Side-chain edits in a minibinder against a BolA family protein

The target was a BolA family transcriptional regulator from Alphaproteobacteria.

Target sequence: MDESTIYKKLYHCFKPSILKIENESHLHKNHPQSPKSGNSHFSIVIKSETFHGLSRLDSQRKIYAALNEELKGELHALRIKILY

Starting binder sequence: MYEEFLKTLRRLRREISEENSARIRREFIRTLKEIMKHVGDEPREKFQWILKQVQRASPDAFWHQQELIDLAIDVMEEVVRESQ

Computed backbone of the complex, before any changes:
């Protein structure tokens, strides 16, 4: 799984006006508990009309749901900033 | 009792850093589980969802997910308001 896969899924689900994804996995490579892969930690900044009127929790839950398969695998952590 | 849970969550949010990520994660998990024993079904489901996401992350990565503590604070503030 890579940034492109995350980007495509979020784009299709939310059709965002702003979508920025950064791979932050390098911040954890040297910790004993960190995965060895370079695709385990991502930062997401997203703005989409689909989040209008939703609580912060509900908005976060929609994003996690969109990436459910990735979260079952190699993806360990997401930092998510939602712009309303 | 609810105010004490909120006070604890706010302390965890204030204290979290890269250096104490694993300790704060353990405390957050323990706190979420305790809260869930004392709240109604609707807020319990929200805390359970948050707990699930925390448990996916490695202990050292958790400090990057500090917004999960913010979500728990949001829900706990709702619980406190509804108890008044």
């Amino acid at each position: 799984m890579d940034e492109s896969t995350i980007y495509k899924k979020l784009y299709h689900c939310f059709k965002p006006s702003i979508l920025k994804i950064e791979n932050e996995s390098h911040l954890h490579k040297n910790h004993p508990q960190s995965p060895k892969s370079g695709n385990s930690h991502f930062s997401i900044v997203i703005k989409s009309e689909t989040f209008h009127g939703l609580s912060r929790l509900d908005s976060q839950r929609k994003i996690y749901a969109a990436l459910n398969e990735e979260l079952k695998g190699e993806l360990h952590a997401l930092r998510i900033k939602i712009l309303y | 009792m609810y105010e004490e849970f909120l006070k604890t969550l706010r302390r965890l949010r204030r204290e979290i850093s890269e250096e104490n990520s694993a300790r704060i994660r353990r405390e957050f998990i323990r706190t979420l589980k305790e809260i869930m024993k004392h709240v109604g079904d609707e807020p319990r489901e929200k805390f359970q969802w948050i707990l699930k996401q925390v448990q996916r992350a490695s202990p050292d990565a958790f400090w990057h997910q500090q917004e999960l503590i913010d979500l728990a604070i949001d829900v706990m503030e709702e619980v406190v308001r509804e108890s008044q």

All structures and outcomes described here were computed predictions and may differ from real binding.

Trial 1. The E3R variant showed about the same predicted binding as its parent, the starting design. Position 3 lay in the binder's first helix, where neither glutamate nor arginine made lasting contact with the target, which probably explains why reversing the charge mattered so little. The edit was not kept.

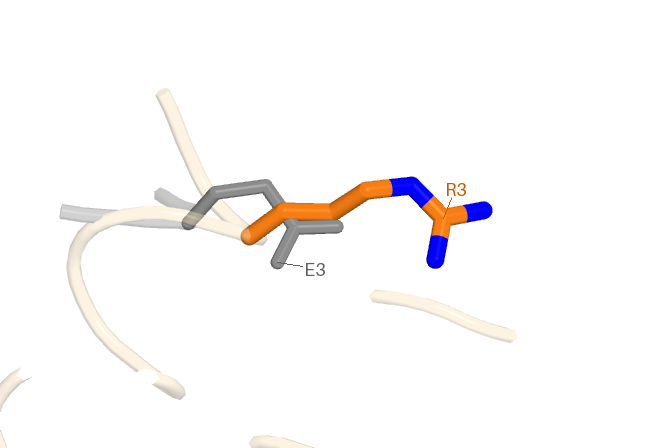
The E3R edit, with the old side chain gray and the new one orange; target residues, blue in close-ups, are too distant to appear here. These views use one predicted model apiece and draw its polar contacts as dashes; the text counts only contacts that most of the models share.

Trial 2. Once K46Q, P59A and H64A were introduced, the modelled interaction persisted essentially unaltered. In binder helix 3, Gln46 rested against target Leu57 as the lysine had, while loop position 59 stayed out of the interface. In helix 4, His64 had lain against target His28 and hydrogen-bonded to it, whereas Ala64 only grazed target His28 and Arg79. The histidine therefore seemed to contribute little. The parent was retained.

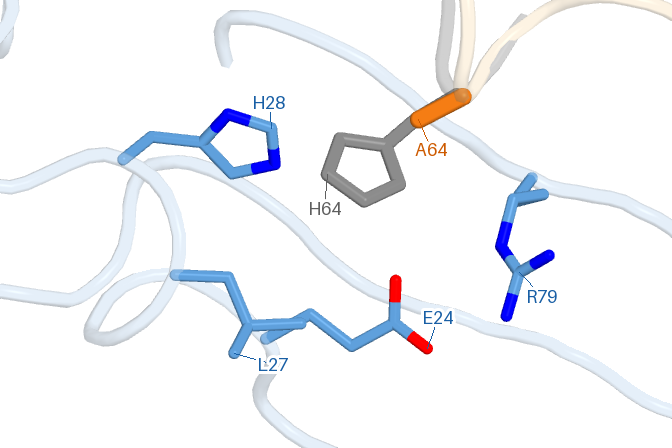
The H64A edit with target Glu24, Leu27, His28 and Arg79.

Trial 3. Together, K46A, Q65F and D70T seemed not to matter for predicted binding. In binder helix 4, Phe65 spread across target His76, Ala77 and Leu78, where glutamine had met only Ala77, and position 70 remained at the fringe of target Arg56. However, binder Ala46 nearly lost touch with target Leu57, and binder His64 lost its hydrogen bond to target His28. Gains and losses may have cancelled, and none of the edits was kept.

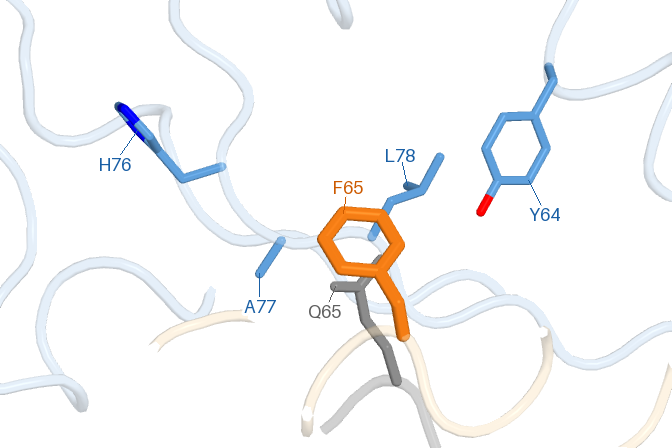
The Q65F edit with target Tyr64, His76, Ala77 and Leu78.

Trial 4. With H64F and E67H, binding was expected to increase relative to the parent. Binder His64 had engaged only target His28, but Phe64 also reached Glu24 and the strand residues His41, Phe42, Ser43, Ala77, Leu78 and Arg79. A nonpolar ring plausibly suited this broad surface because it could be buried without needing hydrogen-bond partners. Binder Glu67 had bonded to the backbone of target Ile80; His67 instead hydrogen-bonded to target Tyr64 and leaned on Arg79. Elsewhere, binder Glu18 gained a hydrogen bond to target His31. Neither edit could be credited alone, and both passed into the new parent.

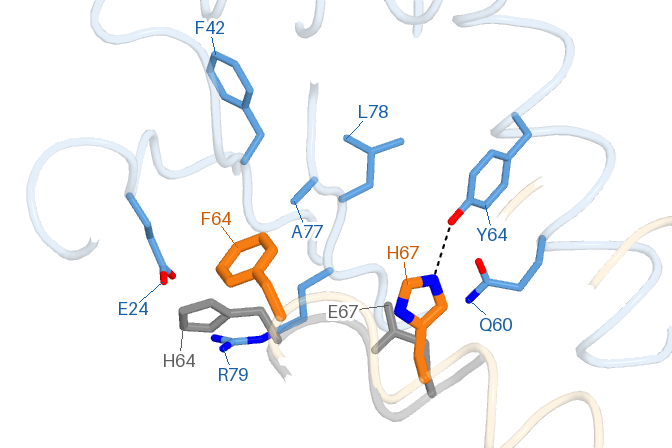
The H64F and E67H edits with target Glu24, Phe42, Gln60, Tyr64, Ala77, Leu78 and Arg79.

Trial 5. When the binder acquired K52H, S58Y and L68Y, the complex was predicted to be less stable. Binder position 52 made no steady contact before or after. Loop residue Ser58 had only skimmed the target, whereas Tyr58 met target Gln33, Ser34, His41 and His76. In helix 4, Tyr68 replaced a marginal contact with hydrogen bonds to target Tyr64 and the Leu78 backbone. Against these gains, binder Glu18 and Trp63 parted from target His31 and His28, respectively. The contacts did not clearly explain the decline, and the parent stood.

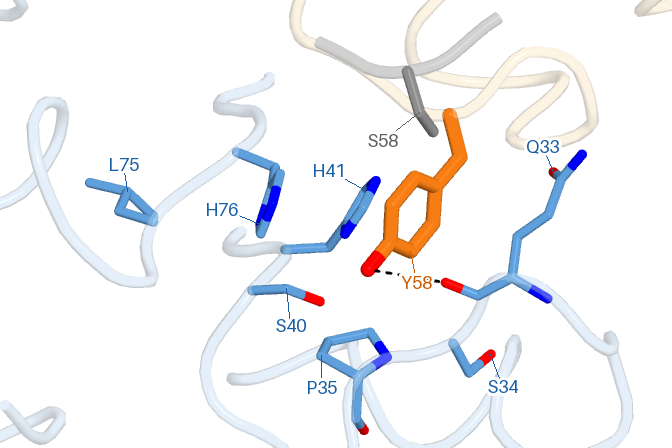
The S58Y edit with target Gln33, Ser34, His41 and His76 among its neighbours.

Trial 6. The variant carrying A61T, Q65F and H67M showed far poorer predicted binding. In the binder loop, Thr61 made firmer contact with target His41 than alanine had, but Phe65 lost the glutamine's contact with target Ala77. Met67 could not reproduce the histidine's hydrogen bond to target Tyr64 and only brushed the surface. Binder Phe64 also withdrew from target Glu24, His41 and Phe42. A loosening of helix 4 was a likely cause, although no single edit could be blamed. All three were discarded.

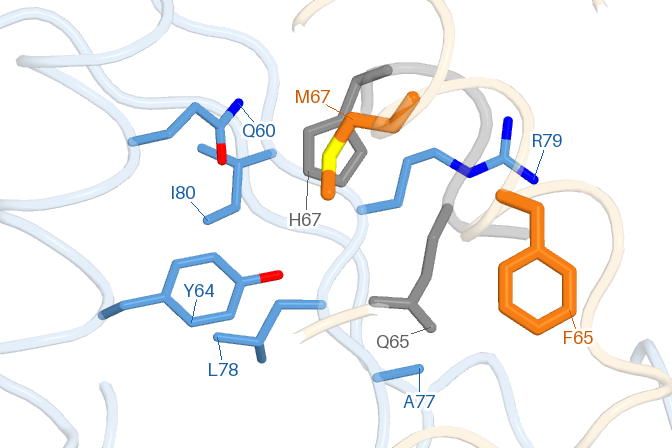
The H67M and Q65F edits with target Gln60, Tyr64 and Ala77 through Ile80.

Trial 7. Once H67Q was introduced, the modelled interaction weakened. Binder Gln67 exchanged the histidine's contacts with target Tyr64 and Arg79 for hydrogen bonds to target Gln60 and the backbones of Leu78 and Ile80. Despite these bonds, binder Phe64 again lost target Glu24, His41 and Phe42, suggesting that His67 helped to seat the nearby ring. The parent kept its histidine.

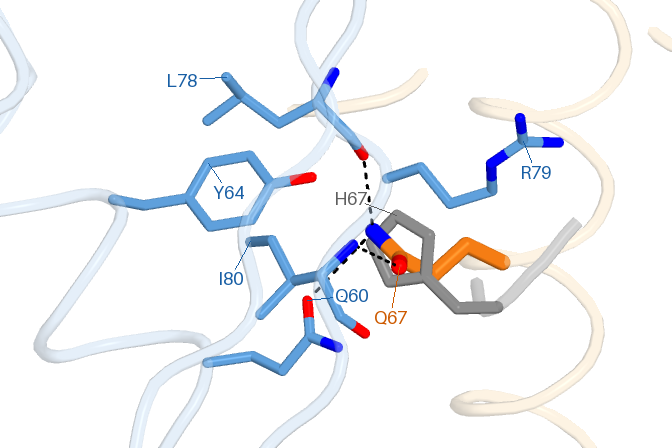
The H67Q edit with target Gln60, Tyr64, Leu78, Arg79 and Ile80.

Trial 8. K46F seemed to hurt predicted binding severely. In binder helix 3, Lys46 had lain against target Leu57; with phenylalanine there, the binder could no longer be placed reliably, leaving no new contacts to interpret. The rigid ring may have been hard to accommodate among this parent's surrounding side chains. The parent was unchanged.

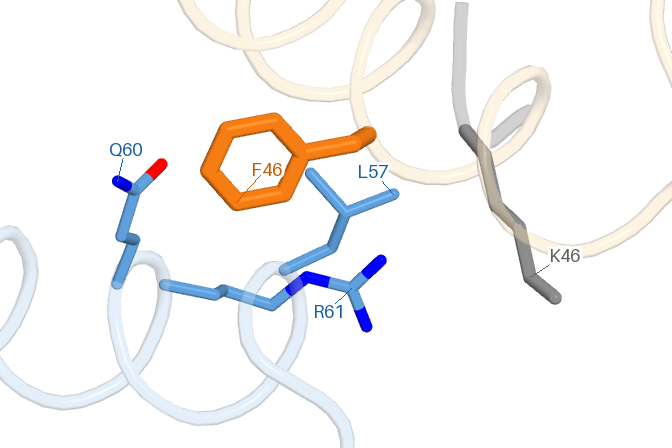
The K46F edit with target Leu57, Gln60 and Arg61.

Trial 9. With K46F, W49K and S58Y together, binding was expected to rise above that of the parent. The binder shifted on the target. Its Phe46 now covered target Leu57, Arg61 and Tyr64, the helical patch formerly occupied by binder Trp49, while Lys49 touched only Tyr64. Removing the tryptophan may thus have made room for a ring that had been harmful alone. Binder Tyr58, reaching much further than serine, lay against target Ser25, His28, His31, Ser34 and His41, with hydrogen bonds to the Ser25 backbone and, through its own backbone, to His41. Binder Gln53 gained hydrogen bonds to target Tyr64 and the Leu78 backbone, although binder Glu45 lost its salt bridge to target Arg61. The gain belonged to the combination, which became the parent.

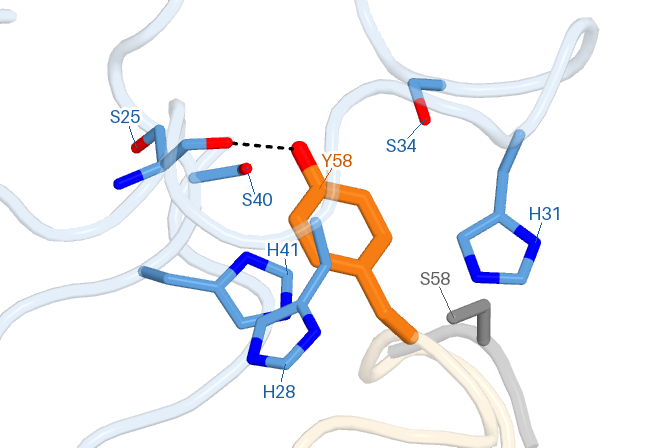
The S58Y edit, with the old binder laid onto the new pose, near target Ser25, His28, His31, Ser34 and His41.

Trial 10. When the binder acquired K52R and Y58P, the complex was predicted to be far less stable. No dependable arrangement emerged. Binder Lys52 had only grazed target Leu71 and Lys72, whereas Tyr58 had been extensively engaged. Proline lacks both an aromatic ring and a backbone amide hydrogen, and it restricts loop shape, making Y58P the likelier cause, though it was not tested alone. Both edits were dropped.

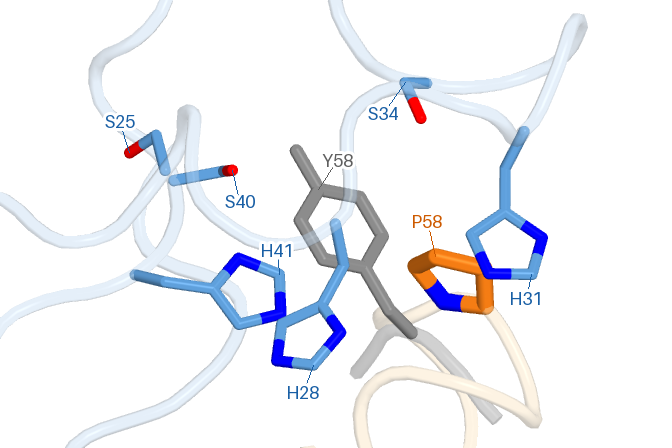
The Y58P edit, laid onto the parent's pose, near target Ser25, His28, His31, Ser34 and His41.

Trial 11. The variant carrying K52I and D74L showed essentially unchanged predicted binding. Binder Ile52 lost the lysine's faint contacts. In helix 4, Asp74 had formed a salt bridge with target Arg56, while Leu74 nestled against Arg56 and Leu57. Nonpolar contact may have roughly compensated for the lost charge pair. The parent was retained.

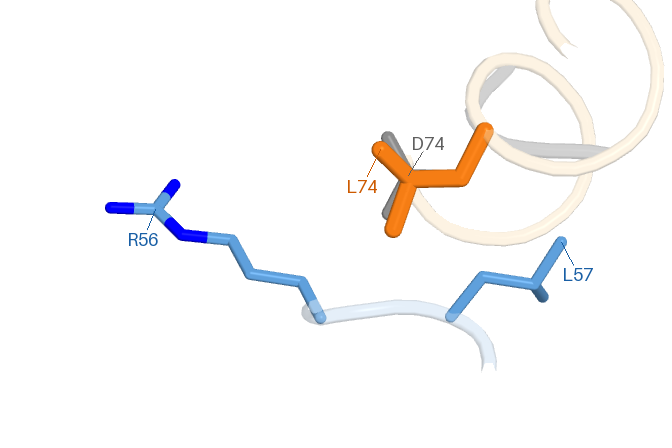
The D74L edit with target Arg56 and Leu57.

Trial 12. Once A61L was introduced, the modelled interaction strengthened. In the binder loop, Ala61 had touched target His28; the longer leucine reached target Leu27 and His41, probably burying more nonpolar surface. Binder Glu18 also gained a salt bridge to target Lys29, and binder Asp60 bonded to that residue's backbone, while binder Tyr58 released target Ser25 and Ser34. The benefit may have come partly from these adjustments. This variant became the parent.

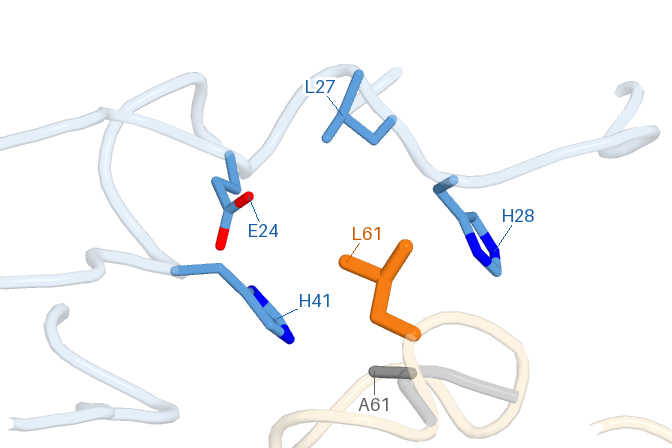
The A61L edit with target Glu24, Leu27, His28 and His41.

Trial 13. Q53V seemed to hurt predicted binding greatly. From helix 3, binder Gln53 had contacted target Tyr64 and Ala77 and hydrogen-bonded to Tyr64 and the Leu78 backbone, linking a target helix to a strand. The short, nonpolar side chain of valine could supply neither bond, which may explain why the variant had no well-defined position on the target. The edit was rejected.

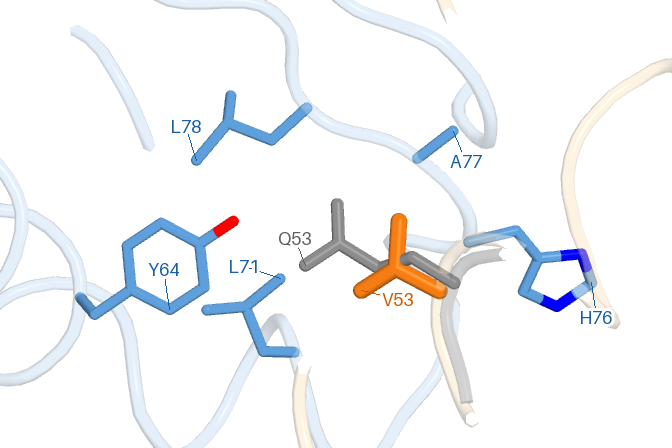
The Q53V edit, laid onto the parent's pose, with target Tyr64, Leu71, His76, Ala77 and Leu78.

Trial 14. With F46E and Q53L, binding was expected to fall far below that of the parent. The binder's placement was again uncertain. Its Phe46 had rested on target Arg61 and Tyr64, and glutamate, although able in principle to pair with arginine, offered no comparable flat surface. Leucine at binder position 53 approached glutamine in size but lacked its amide. Either loss could have contributed, and the parent stood.

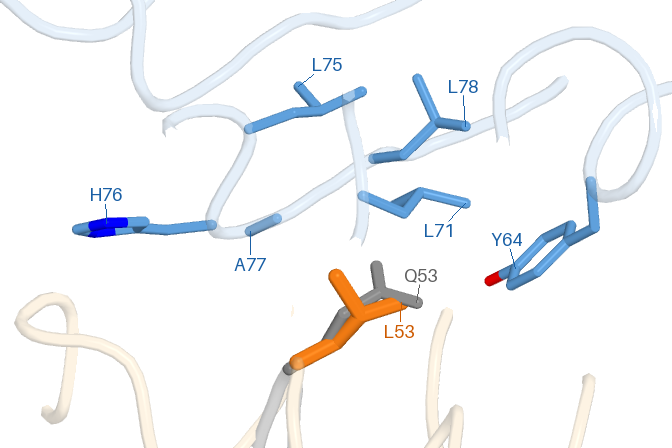
The Q53L edit, laid onto the parent's pose, with target Tyr64, Leu71 and Leu75 through Leu78.

Trial 15. When the binder acquired L71W, the complex was predicted to be much less stable. In helix 4, binder Leu71 had fitted against Gln60 and Tyr64 of the target helix. The variant yielded no trustworthy structure of the complex, perhaps because tryptophan was too bulky for that space. Leucine was kept.

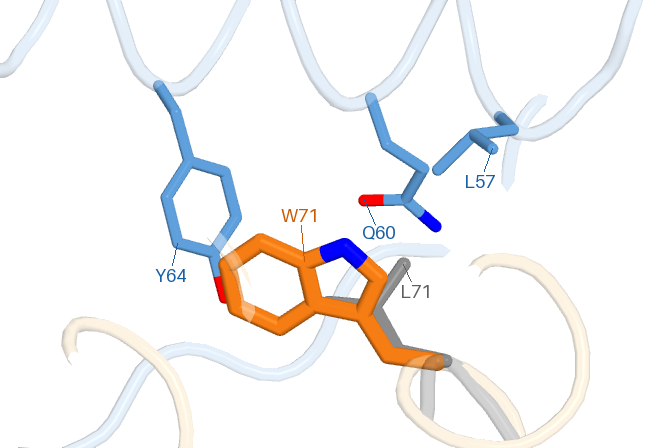
The L71W edit, laid onto the parent's pose, with target Leu57, Gln60 and Tyr64.

Trial 16. The L71S variant showed far poorer predicted binding, and it too could not be positioned with confidence. A small, polar serine probably left the space beside target Gln60 and Tyr64 unfilled. Together with the tryptophan result, this suggested a need for a medium-sized nonpolar side chain. The edit was discarded.

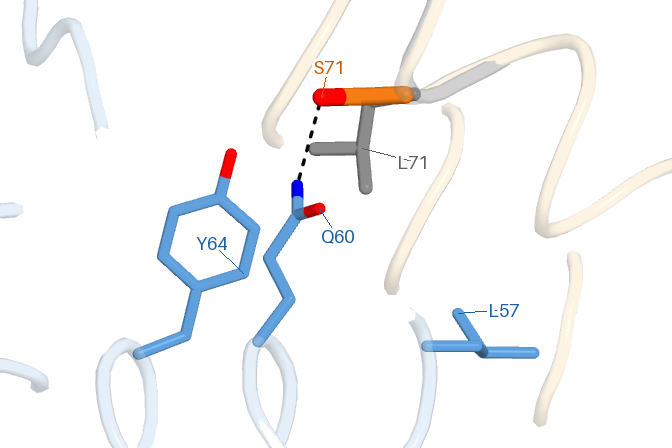
The L71S edit with target Leu57, Gln60 and Tyr64.

Trial 17. E18H seemed to make little difference to predicted binding. Binder loop residue Glu18 had formed a salt bridge with target Lys29, whereas His18 made no persistent contact. This charge pair between two loops was apparently dispensable, and the parent was retained.

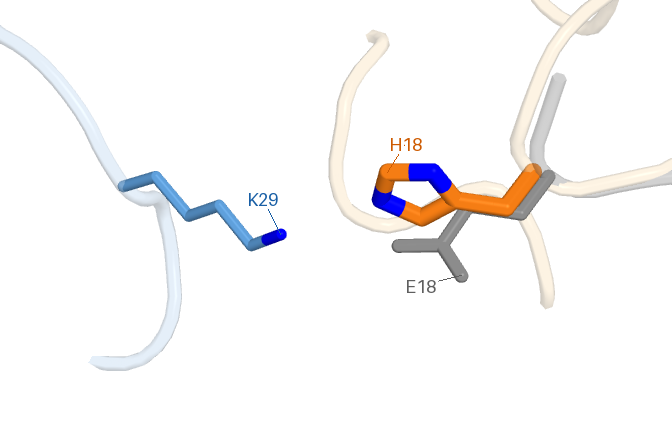
The E18H edit with target Lys29.

The best design overall came from trial 12. It carried K46F, W49K, S58Y, A61L, H64F and E67H, had a confidently modelled interface, and was predicted to bind far better than the starting design.

Final binder sequence: MYEEFLKTLRRLRREISEENSARIRREFIRTLKEIMKHVGDEPREFFQKILKQVQRAYPDLFWFQQHLIDLAIDVMEEVVRESQ

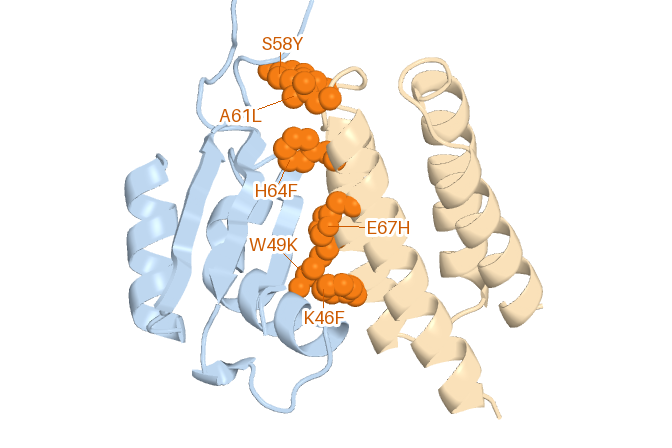
The final complex, with the target pale blue, the binder pale orange and the side chains that differ from the start shown as orange spheres.

Against the target's strands and loops, the predictions favored aromatic rings at binder positions 58 and 64, a leucine at 61 and a histidine at 67. Phe64 covered the strand surface around target Phe42 and Ala77 through Arg79, with His67 alongside at target Arg79 and Ile80. Tyr58 and Leu61 both met target His41 and reached target His28 and Leu27, respectively. Single edits supported Leu61 and His67, whereas the evidence for Tyr58 and Phe64 came from combinations.

Around target Tyr64, the predictions favored a hydrogen-bonding glutamine at binder position 53, a medium-sized hydrophobic residue at 71, and phenylalanine at 46 when accompanied by Lys49 and Tyr58. They argued against nonpolar replacements for Gln53, much larger or small polar residues at 71, glutamine at 67, Phe46 beside Trp49, and probably proline at 58. Salt bridges from binder positions 18 and 74 appeared replaceable, and extra hydrogen bonds did not by themselves improve predicted binding. Side chains that fitted both the target and their own neighbours seemed to matter more.